# Mutating a minibinder against a putative Sporocytophaga lipoprotein

Target, a putative lipoprotein from Sporocytophaga: MACSKPEKKELSISDFETKIKSDMDYYSMVETFGKPSKDIGRGIHIYVYELKDSTKMLVGFTDKVLYAKQINRKEEIVKDLLVGN

Starting binder: DNKKEIKKRLEIKLAKIREYIKFLREDAKKDPNSIVFRLTYEQLKELLKMIEEEAKENGVYVDLSEQKIDLDKALELAIKYREKLKAKKEKEQQ

The predicted pose of the binder on its target:
């Protein structure tokens, strides 16, 4: 007897470290990581992914990935995956 | 004809950036220390750089001076509000 629910994609910092690239478009990003939980940009896009360790991945976006930064609960950047802005 | 179309597209982007900077300046007043403010500022700065580079690559002129000035003013405003908050906090703790 099993409780059958669709599995949510659980994301770790390691998933982003190994897979995020600056040339990804939106559809490639969603295919790789799933839909972001929210967009905190106001017209421009800053996508938020919630990670297993309760940190967040902020992905700055134009027509492709511009930056990917992990922030802690204090909103301090603890990791910057795409150096060079 | 192609240059005219490229110029038109870049000017539309600049007009949108003007609106985004208006929101950024309001955020500078409300929460000048937020990570959202800092990341939005850097992203807009990069967008202006990308527009300038595309214009140069295609031999078209676009005037980015208004947006560059307004973006600098947004940062200056955030610095002023950070100092106001710091001074107020220090006075309340005396």
């Amino acid at each position: 007897m099993a409780c059958s629910k669709p599995e949510k994609k659980e994301l770790s910092i390691s998933d982003f470290e190994t897979k995020i690239k600056s040339d990804m478009d939106y559809y490639s990003m969603v295919e790789t990581f799933g839909k972001p939980s929210k967009d905190i940009g106001r017209g421009i896009h800053i996508y938020v992914y919630e990670l297993k360790d309760s940190t967040k991945m902020l992905v700055g976006f134009t027509d492709k990935v511009l930056y990917a930064k992990q922030i802690n609960r204090k909103e301090e950047i603890v990791k910057d995956l795409l150096v060079g802005n | 004809d192609n240059k005219k179309e490229i110029k038109k597209r870049l000017e539309i982007k600049l007009a949108k950036i003007r609106e985004y900077i208006k929101f950024l300046r309001e955020d500078a007043k409300k929460d000048p220390n937020s990570i959202v403010f800092r990341l939005t500022y850097e992203q807009l700065k990069e967008l202006l750089k990308m527009i300038e580079e595309e214009a140069k690559e295609n031999g078209v002129y676009v005037d980015l001076s208004e947006q560059k000035i307004d973006l600098d003013k947004a940062l200056e405003l955030a610095i002023k509000y950070r100092e106001k908050l710091k001074a107020k906090k220090e006075k309340e703790q005396q």

Every structure and binding verdict here comes from computation, not experiment.

## Mutant 1

Q: If F23Y+I35K were adopted, would it be worth keeping?

A: No, predicted binding declines, so the starting binder remains the running best. On the binder's first helix, Tyr23 meets target Arg42 as Phe23 did. On its second, Ile35 touched target Glu75 and Ile77, but Lys35 reaches only Glu75, suggesting lost hydrophobic contact. Binder Gln43 also loses a hydrogen bond to the target's Phe61 backbone.

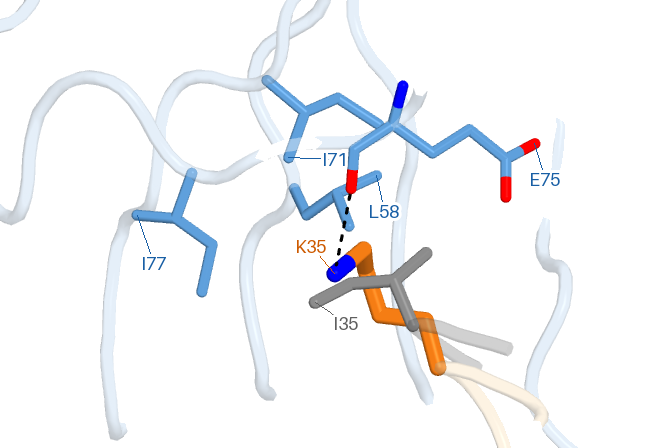
I35K near target Glu75 and Ile77, with the old side chain gray, the new one orange and target residues blue. Each close-up shows one of several predicted models, with close polar atoms joined by dashes; the description keeps to bonds found in a majority of the models.

## Mutant 2

Q: Is R9M+F23I+E46M tolerated without loss of affinity?

A: Yes, predicted affinity even improves, making this the running best. Binder Ile23 still lies against target Arg42, while Met9, like Arg9, has no lasting target contact. On the second helix, Met46 inherits glutamate's contact with target Leu66. A nonpolar side chain plausibly suits that leucine better, though no mutation is tested alone.

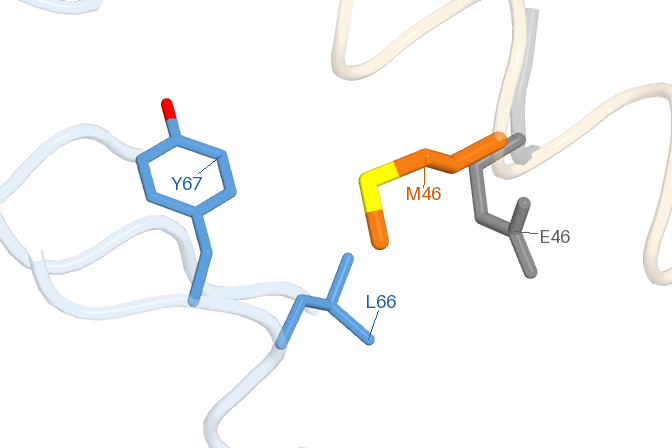
E46M beside target Leu66 and Tyr67.

## Mutant 3

Q: Is the interaction likely to be reinforced by I23V+I35K?

A: No, it is predicted to be badly undermined. Binder Val23 still reaches target Arg42. Lys35 hydrogen-bonds to the target's Glu75 backbone but again gives up Ile77, and binder Leu39 loses target Leu58. The new bond apparently cannot replace that hydrophobic packing.

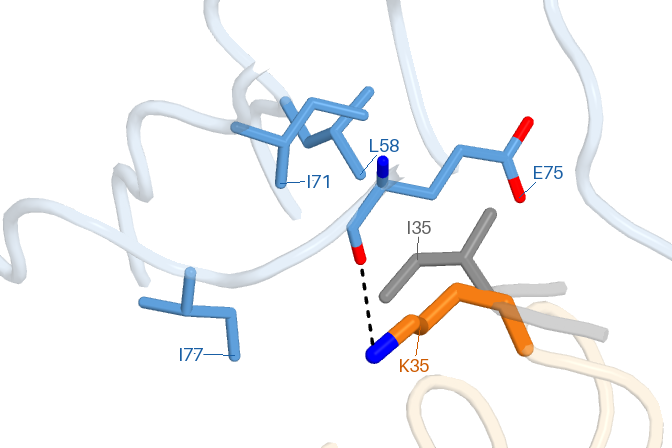
I35K near target Leu58, Glu75 and Ile77.

## Mutant 4

Q: Does Y20K+M46E+L75E hurt binding?

A: Yes, severely, in the prediction. Binder Lys20 keeps tyrosine's contacts with target Gly43 and Ile44, adding a hydrogen bond to the Gly43 backbone. However, Glu46 lets go of target Leu66, which fits a preference for methionine, and binder Glu42 loses its salt bridge to target Lys69. Binder position 75, on the third helix, stays off the interface.

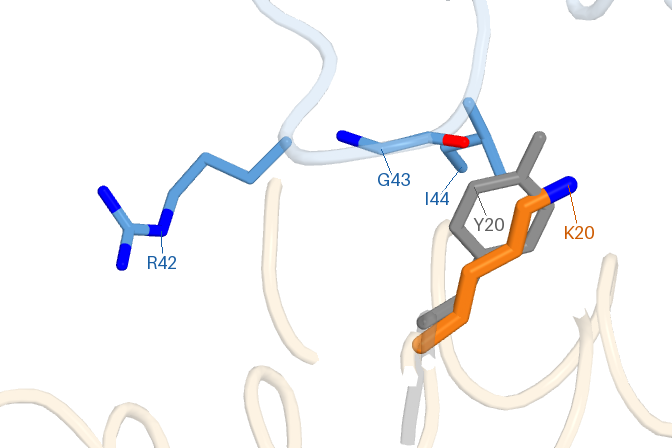
Y20K beside target Arg42, Gly43 and Ile44.

## Mutant 5

Q: Would V36Y+L39R be worth keeping for binding?

A: No, predicted binding drops sharply. In the running best, binder Val36 touches target Ile40, and Leu39 sits among target Ile46, Leu58, Tyr67 and Lys69. The mutant cannot be placed reliably on the target, so its contacts are unknown. Extra bulk, or a positive charge near Lys69, may be responsible.

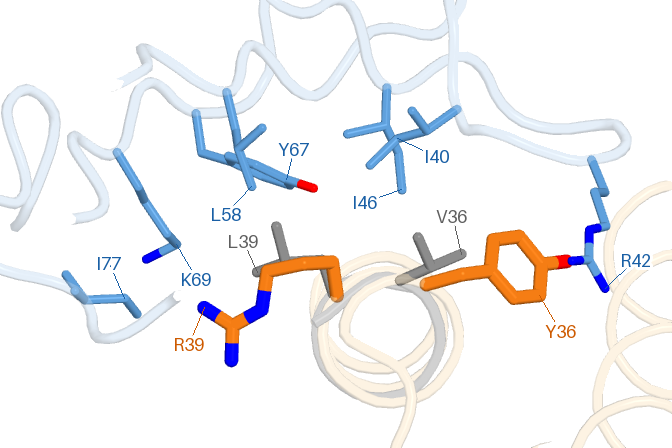
L39R and V36Y with target Ile40, Ile46, Leu58, Tyr67 and Lys69.

## Mutant 6

Q: Is L39H+E42D tolerated without loss of affinity?

A: No, much predicted affinity is lost. Binder Asp42 preserves the salt bridge to target Lys69. His39 hydrogen-bonds to that lysine and touches target Leu58 and Ile77, but abandons Ile46 and Tyr67. A polar ring seems a poor substitute for leucine on this largely hydrophobic patch.

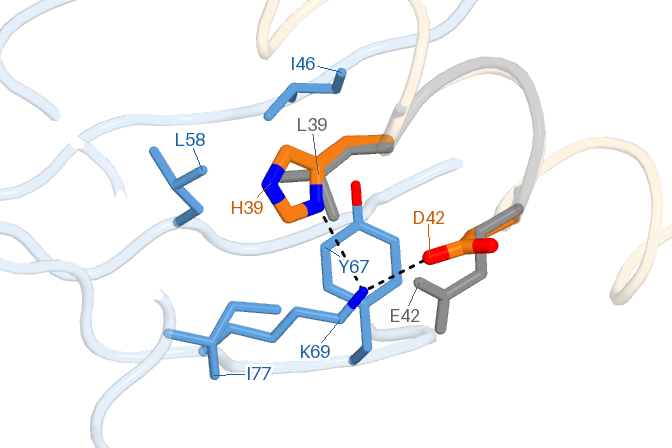
L39H and E42D near target Leu58, Lys69 and Ile77.

## Mutant 7

Q: Is R38I+T40I+L44F likely to reinforce the interaction?

A: No, a large predicted loss follows. Binder Ile40 adds target Gly41 and Arg42 to threonine's contact with target Ile44, which Phe44 meets more fully than leucine did. But Ile38 cannot make arginine's hydrogen bond to the target's Glu75 backbone, binder Leu39 loses target Tyr67, and the Lys69 salt bridge breaks. Added bulk may shift the helix.

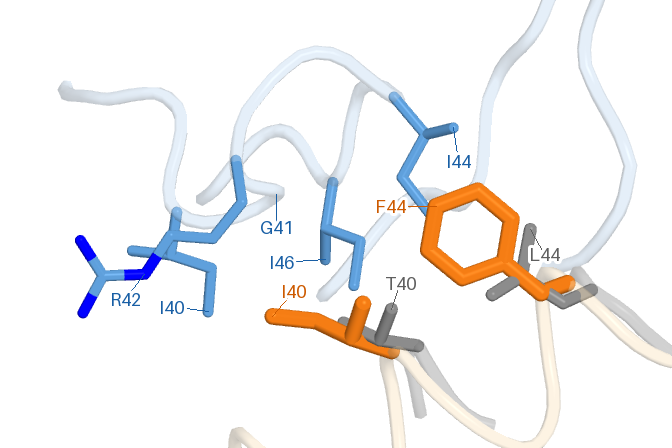
T40I and L44F beside target Gly41, Arg42 and Ile44.

## Mutant 8

Q: Does V36T+L39E+E83A hurt binding?

A: Yes, predicted binding suffers. Binder Thr36 keeps valine's contact with target Ile40, and position 83 stays clear of the target. Glu39 takes over binder Glu42's salt bridge to target Lys69 while surrendering leucine's packing, so hydrophobic contact appears to be spent merely relocating a charge pair.

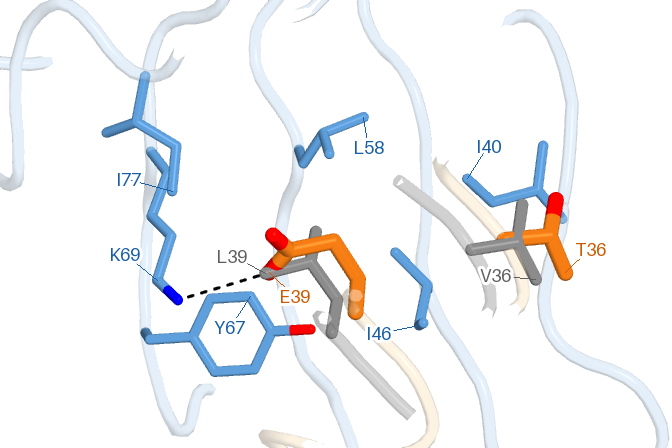
L39E and V36T near target Ile40 and Lys69.

## Mutant 9

Q: If D27E+S34L+Q43F were adopted, would binding benefit?

A: No, predicted binding falls steeply. Binder Gln43 nestled against target Ile44, Gly60, Leu66 and Tyr67, hydrogen-bonding to Tyr67 and the backbones of His45 and Phe61. Phe43 occupies that site without those bonds, possibly leaving polar groups unsatisfied. Binder Glu27 keeps the salt bridge to target Arg42, but both it and Ile23 stop packing there. In a binder loop, Leu34 loses serine's faint touch on target Glu75.

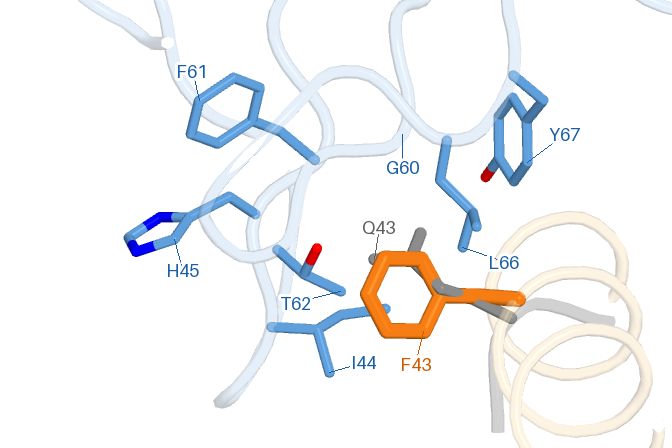
Q43F among target Ile44, His45, Phe61, Leu66 and Tyr67.

## Mutant 10

Q: Is L39Q+L44Y tolerated without loss of affinity?

A: No, predicted affinity is lost. Binder Tyr44 rests against target Ile44 and hydrogen-bonds to the target's Arg42 backbone. Polar Gln39, however, only grazes the patch leucine covered, a likely cost. Binder Tyr20 also loses target Ile44, and the Lys69 salt bridge disappears.

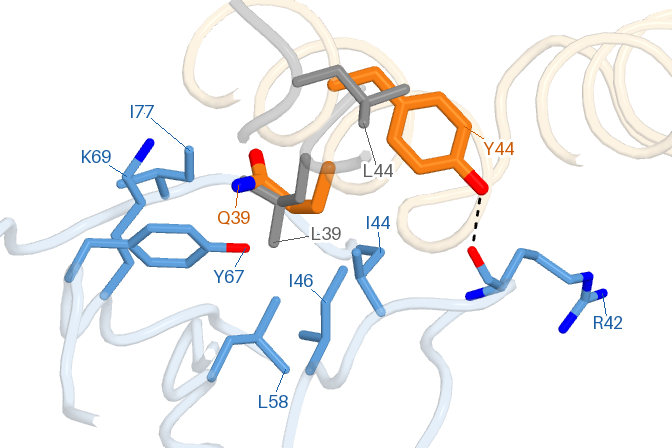
L39Q and L44Y near target Arg42, Ile44, Leu58 and Tyr67.

## Mutant 11

Q: Is I35V+L39I+Q43L likely to reinforce the interaction?

A: No, it is expected to be greatly weakened. Binder Val35 trades target Ile77 for Leu58, and Ile39 no longer reaches target Lys69. Leu43 retains glutamine's packing partners but none of its hydrogen bonds. Hydrophobicity alone seems insufficient along this helix.

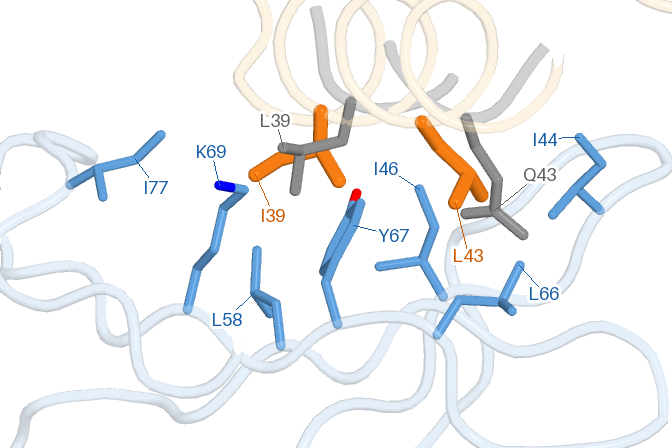
Q43L and L39I near target Ile44, Leu58, Leu66 and Tyr67.

## Mutant 12

Q: Does L39G+E42W+L47R hurt binding?

A: Yes, it is predicted to. Binder Gly39 offers only a backbone hydrogen bond to target Tyr67. Trp42 gives up the salt bridge but covers target Leu58, Tyr67, Lys69 and Ile77, perhaps partly replacing leucine. Arg47 keeps leucine's contact with target Thr62 and bonds to the target's Ile44 and Phe61 backbones, while binder Gln43 loses its bonds to Phe61 and Tyr67.

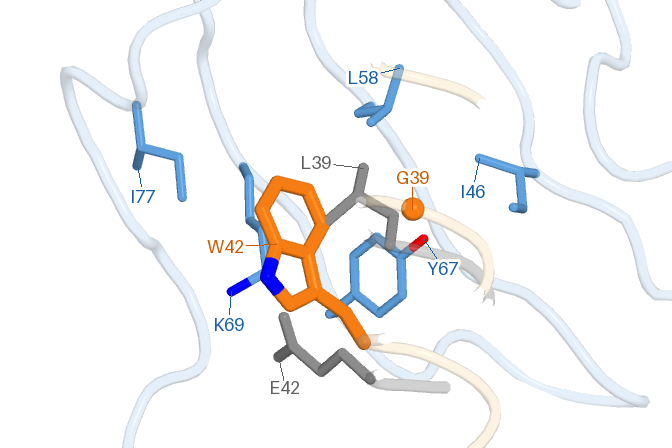
L39G and E42W near target Leu58, Tyr67, Lys69 and Ile77.

## Mutant 13

Q: Would D27N+L39Q+E42A be worth adopting?

A: No, predicted binding declines greatly. Neutral Asn27 and Ala42 remove the binder's salt bridges to target Arg42 and Lys69, and Gln39 again merely skims the hydrophobic patch. The loss is larger than in mutant 10, which also carried Gln39, hinting that Asp27 matters.

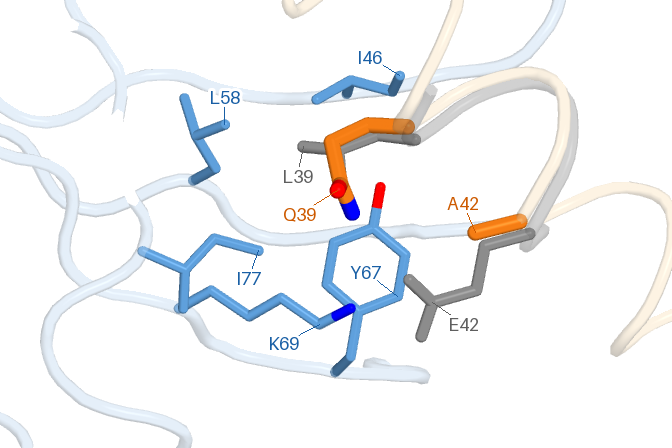
L39Q and E42A near target Leu58, Tyr67 and Lys69.

## Mutant 14

Q: Is I35V+E42D+Q43E tolerated without loss of affinity?

A: No, predicted affinity plunges. Binder Val35 loses target Ile77, and the shorter Asp42 misses target Lys69 this time. Glu43 still hydrogen-bonds to target Tyr67 but not to the His45 and Phe61 backbones. Unlike glutamine, charged glutamate cannot donate hydrogen bonds, and it is probably costly to bury.

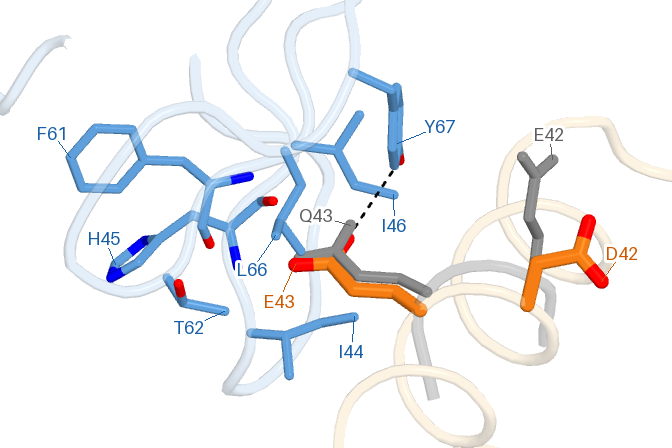
Q43E and E42D near target His45, Phe61 and Tyr67.

## Mutant 15

Q: Is Q43S+D70A likely to reinforce the interaction?

A: Yes, it is predicted to, and this becomes the running best. The contacts do not explain why. Binder Ser43 touches only target Ile44, without glutamine's hydrogen bonds, and position 70 on the third helix stays off the interface. Binder Leu47 gains target Leu66, but Glu42 approaches the like-charged target Asp80. Small serine may avoid the penalty of burying an unsuitable side chain.

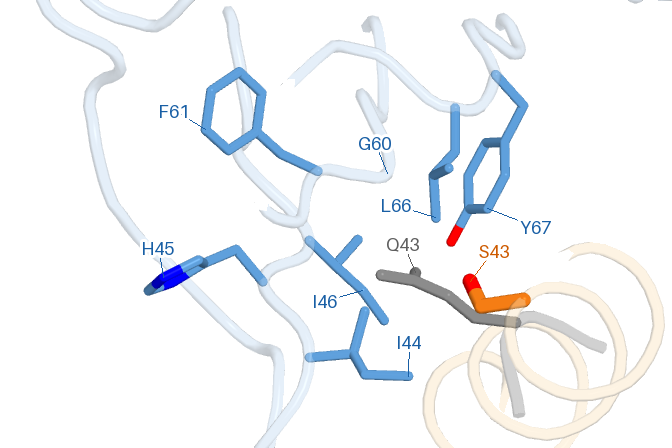
Q43S near target Ile44, His45, Phe61 and Tyr67.

## Mutant 16

Q: Does Y20A+S43Q+K49N hurt binding?

A: No, it helps predicted binding and becomes the running best, carrying D70A forward. Binder Gln43 recovers its packing and its hydrogen bonds to target His45, Phe61 and Tyr67. Ala20 keeps target Gly43 but releases target Ile44, which binder Thr40 now touches. Position 49 has no lasting contact, and the close approach to target Asp80 ends. The restored bonds may contribute, but the credit cannot be divided.

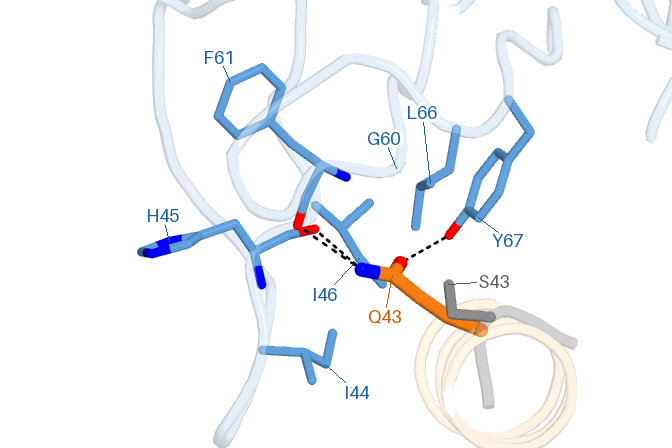
S43Q among target Ile44, His45, Phe61, Leu66 and Tyr67.

## Mutant 17

Q: If Y81R+R82Q were adopted, would it be worth keeping?

A: Not especially; predicted binding barely changes, and the running best stands. Both positions lie on the binder's third helix and make no lasting target contact before or after, which probably explains the indifference.

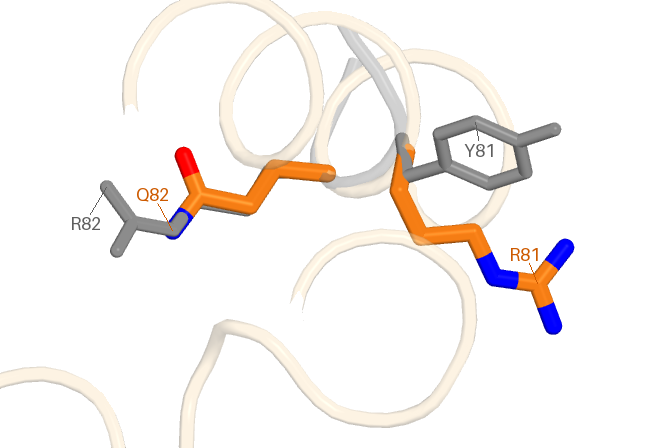
Y81R and R82Q, with no target residue close enough to be drawn.

## Mutant 18

Q: Is I23T+D27Q+L39V tolerated without loss of affinity?

A: No, predicted affinity drops heavily. Binder Thr23 still touches target Arg42, but Gln27 offers it only a hydrogen bond in place of a salt bridge. The shorter Val39 reaches target Ile46 and Leu58 while losing Tyr67 and Lys69. Binder Val36 and Thr40 also lose their target contacts, suggesting a loosened second helix.

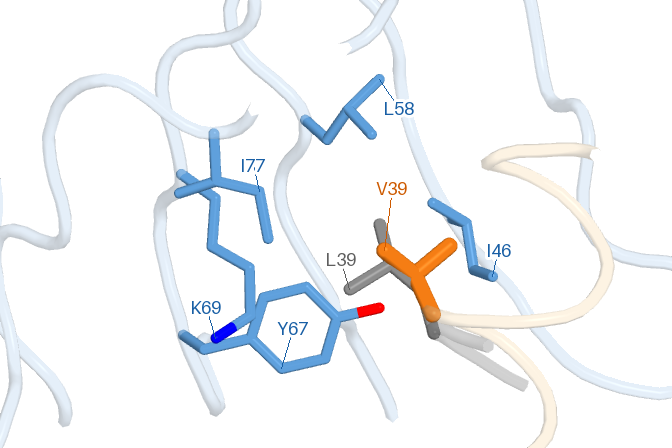
L39V near target Ile46, Leu58, Tyr67 and Lys69.

## What this target wants

Mutant 16 is the overall best, with a confidently modelled interface and far better predicted binding than the starting binder. It carries R9M+Y20A+F23I+E46M+K49N+D70A.

Final binder: DNKKEIKKMLEIKLAKIREAIKILREDAKKDPNSIVFRLTYEQLKMLLNMIEEEAKENGVYVDLSEQKIALDKALELAIKYREKLKAKKEKEQQ

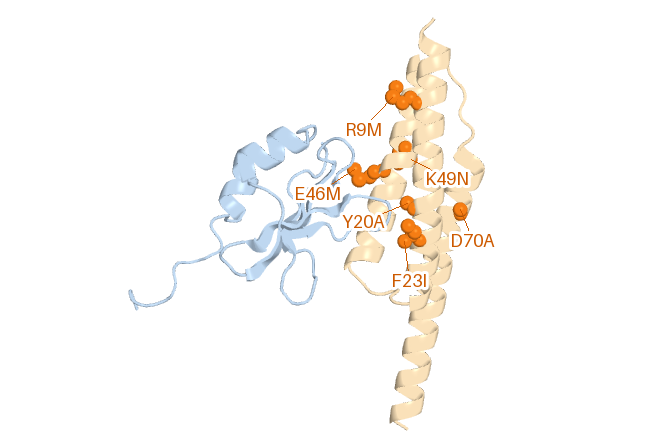
The final complex, with the target pale blue, the binder pale orange and side chains that differ from the start as orange spheres.

Every mutant combines mutations, so preferences at single positions are inferences. The predictions favor a hydrophobic face on the binder's second helix: Ile35 against target Ile77, Val36 against target Ile40, and Leu39 against target Leu58, Tyr67 and Lys69. Further along, binder Met46, Leu47 and Met50 cover target Leu66.

Within that face, they favor binder Gln43, whose neutral amide bonds to the target's backbone and Tyr67. Serine is also workable there. At the edges, they favor binder Asp27 paired with target Arg42, supported by nonpolar Ile23, and binder Glu42 paired with target Lys69. Alanine suffices at binder position 20.

They disfavor phenylalanine, leucine or glutamate at binder position 43, and every replacement tried for Asp27, Ile35 or Leu39. Above all, avoid trading hydrophobic packing at binder positions 35 and 39 for a new hydrogen bond or salt bridge.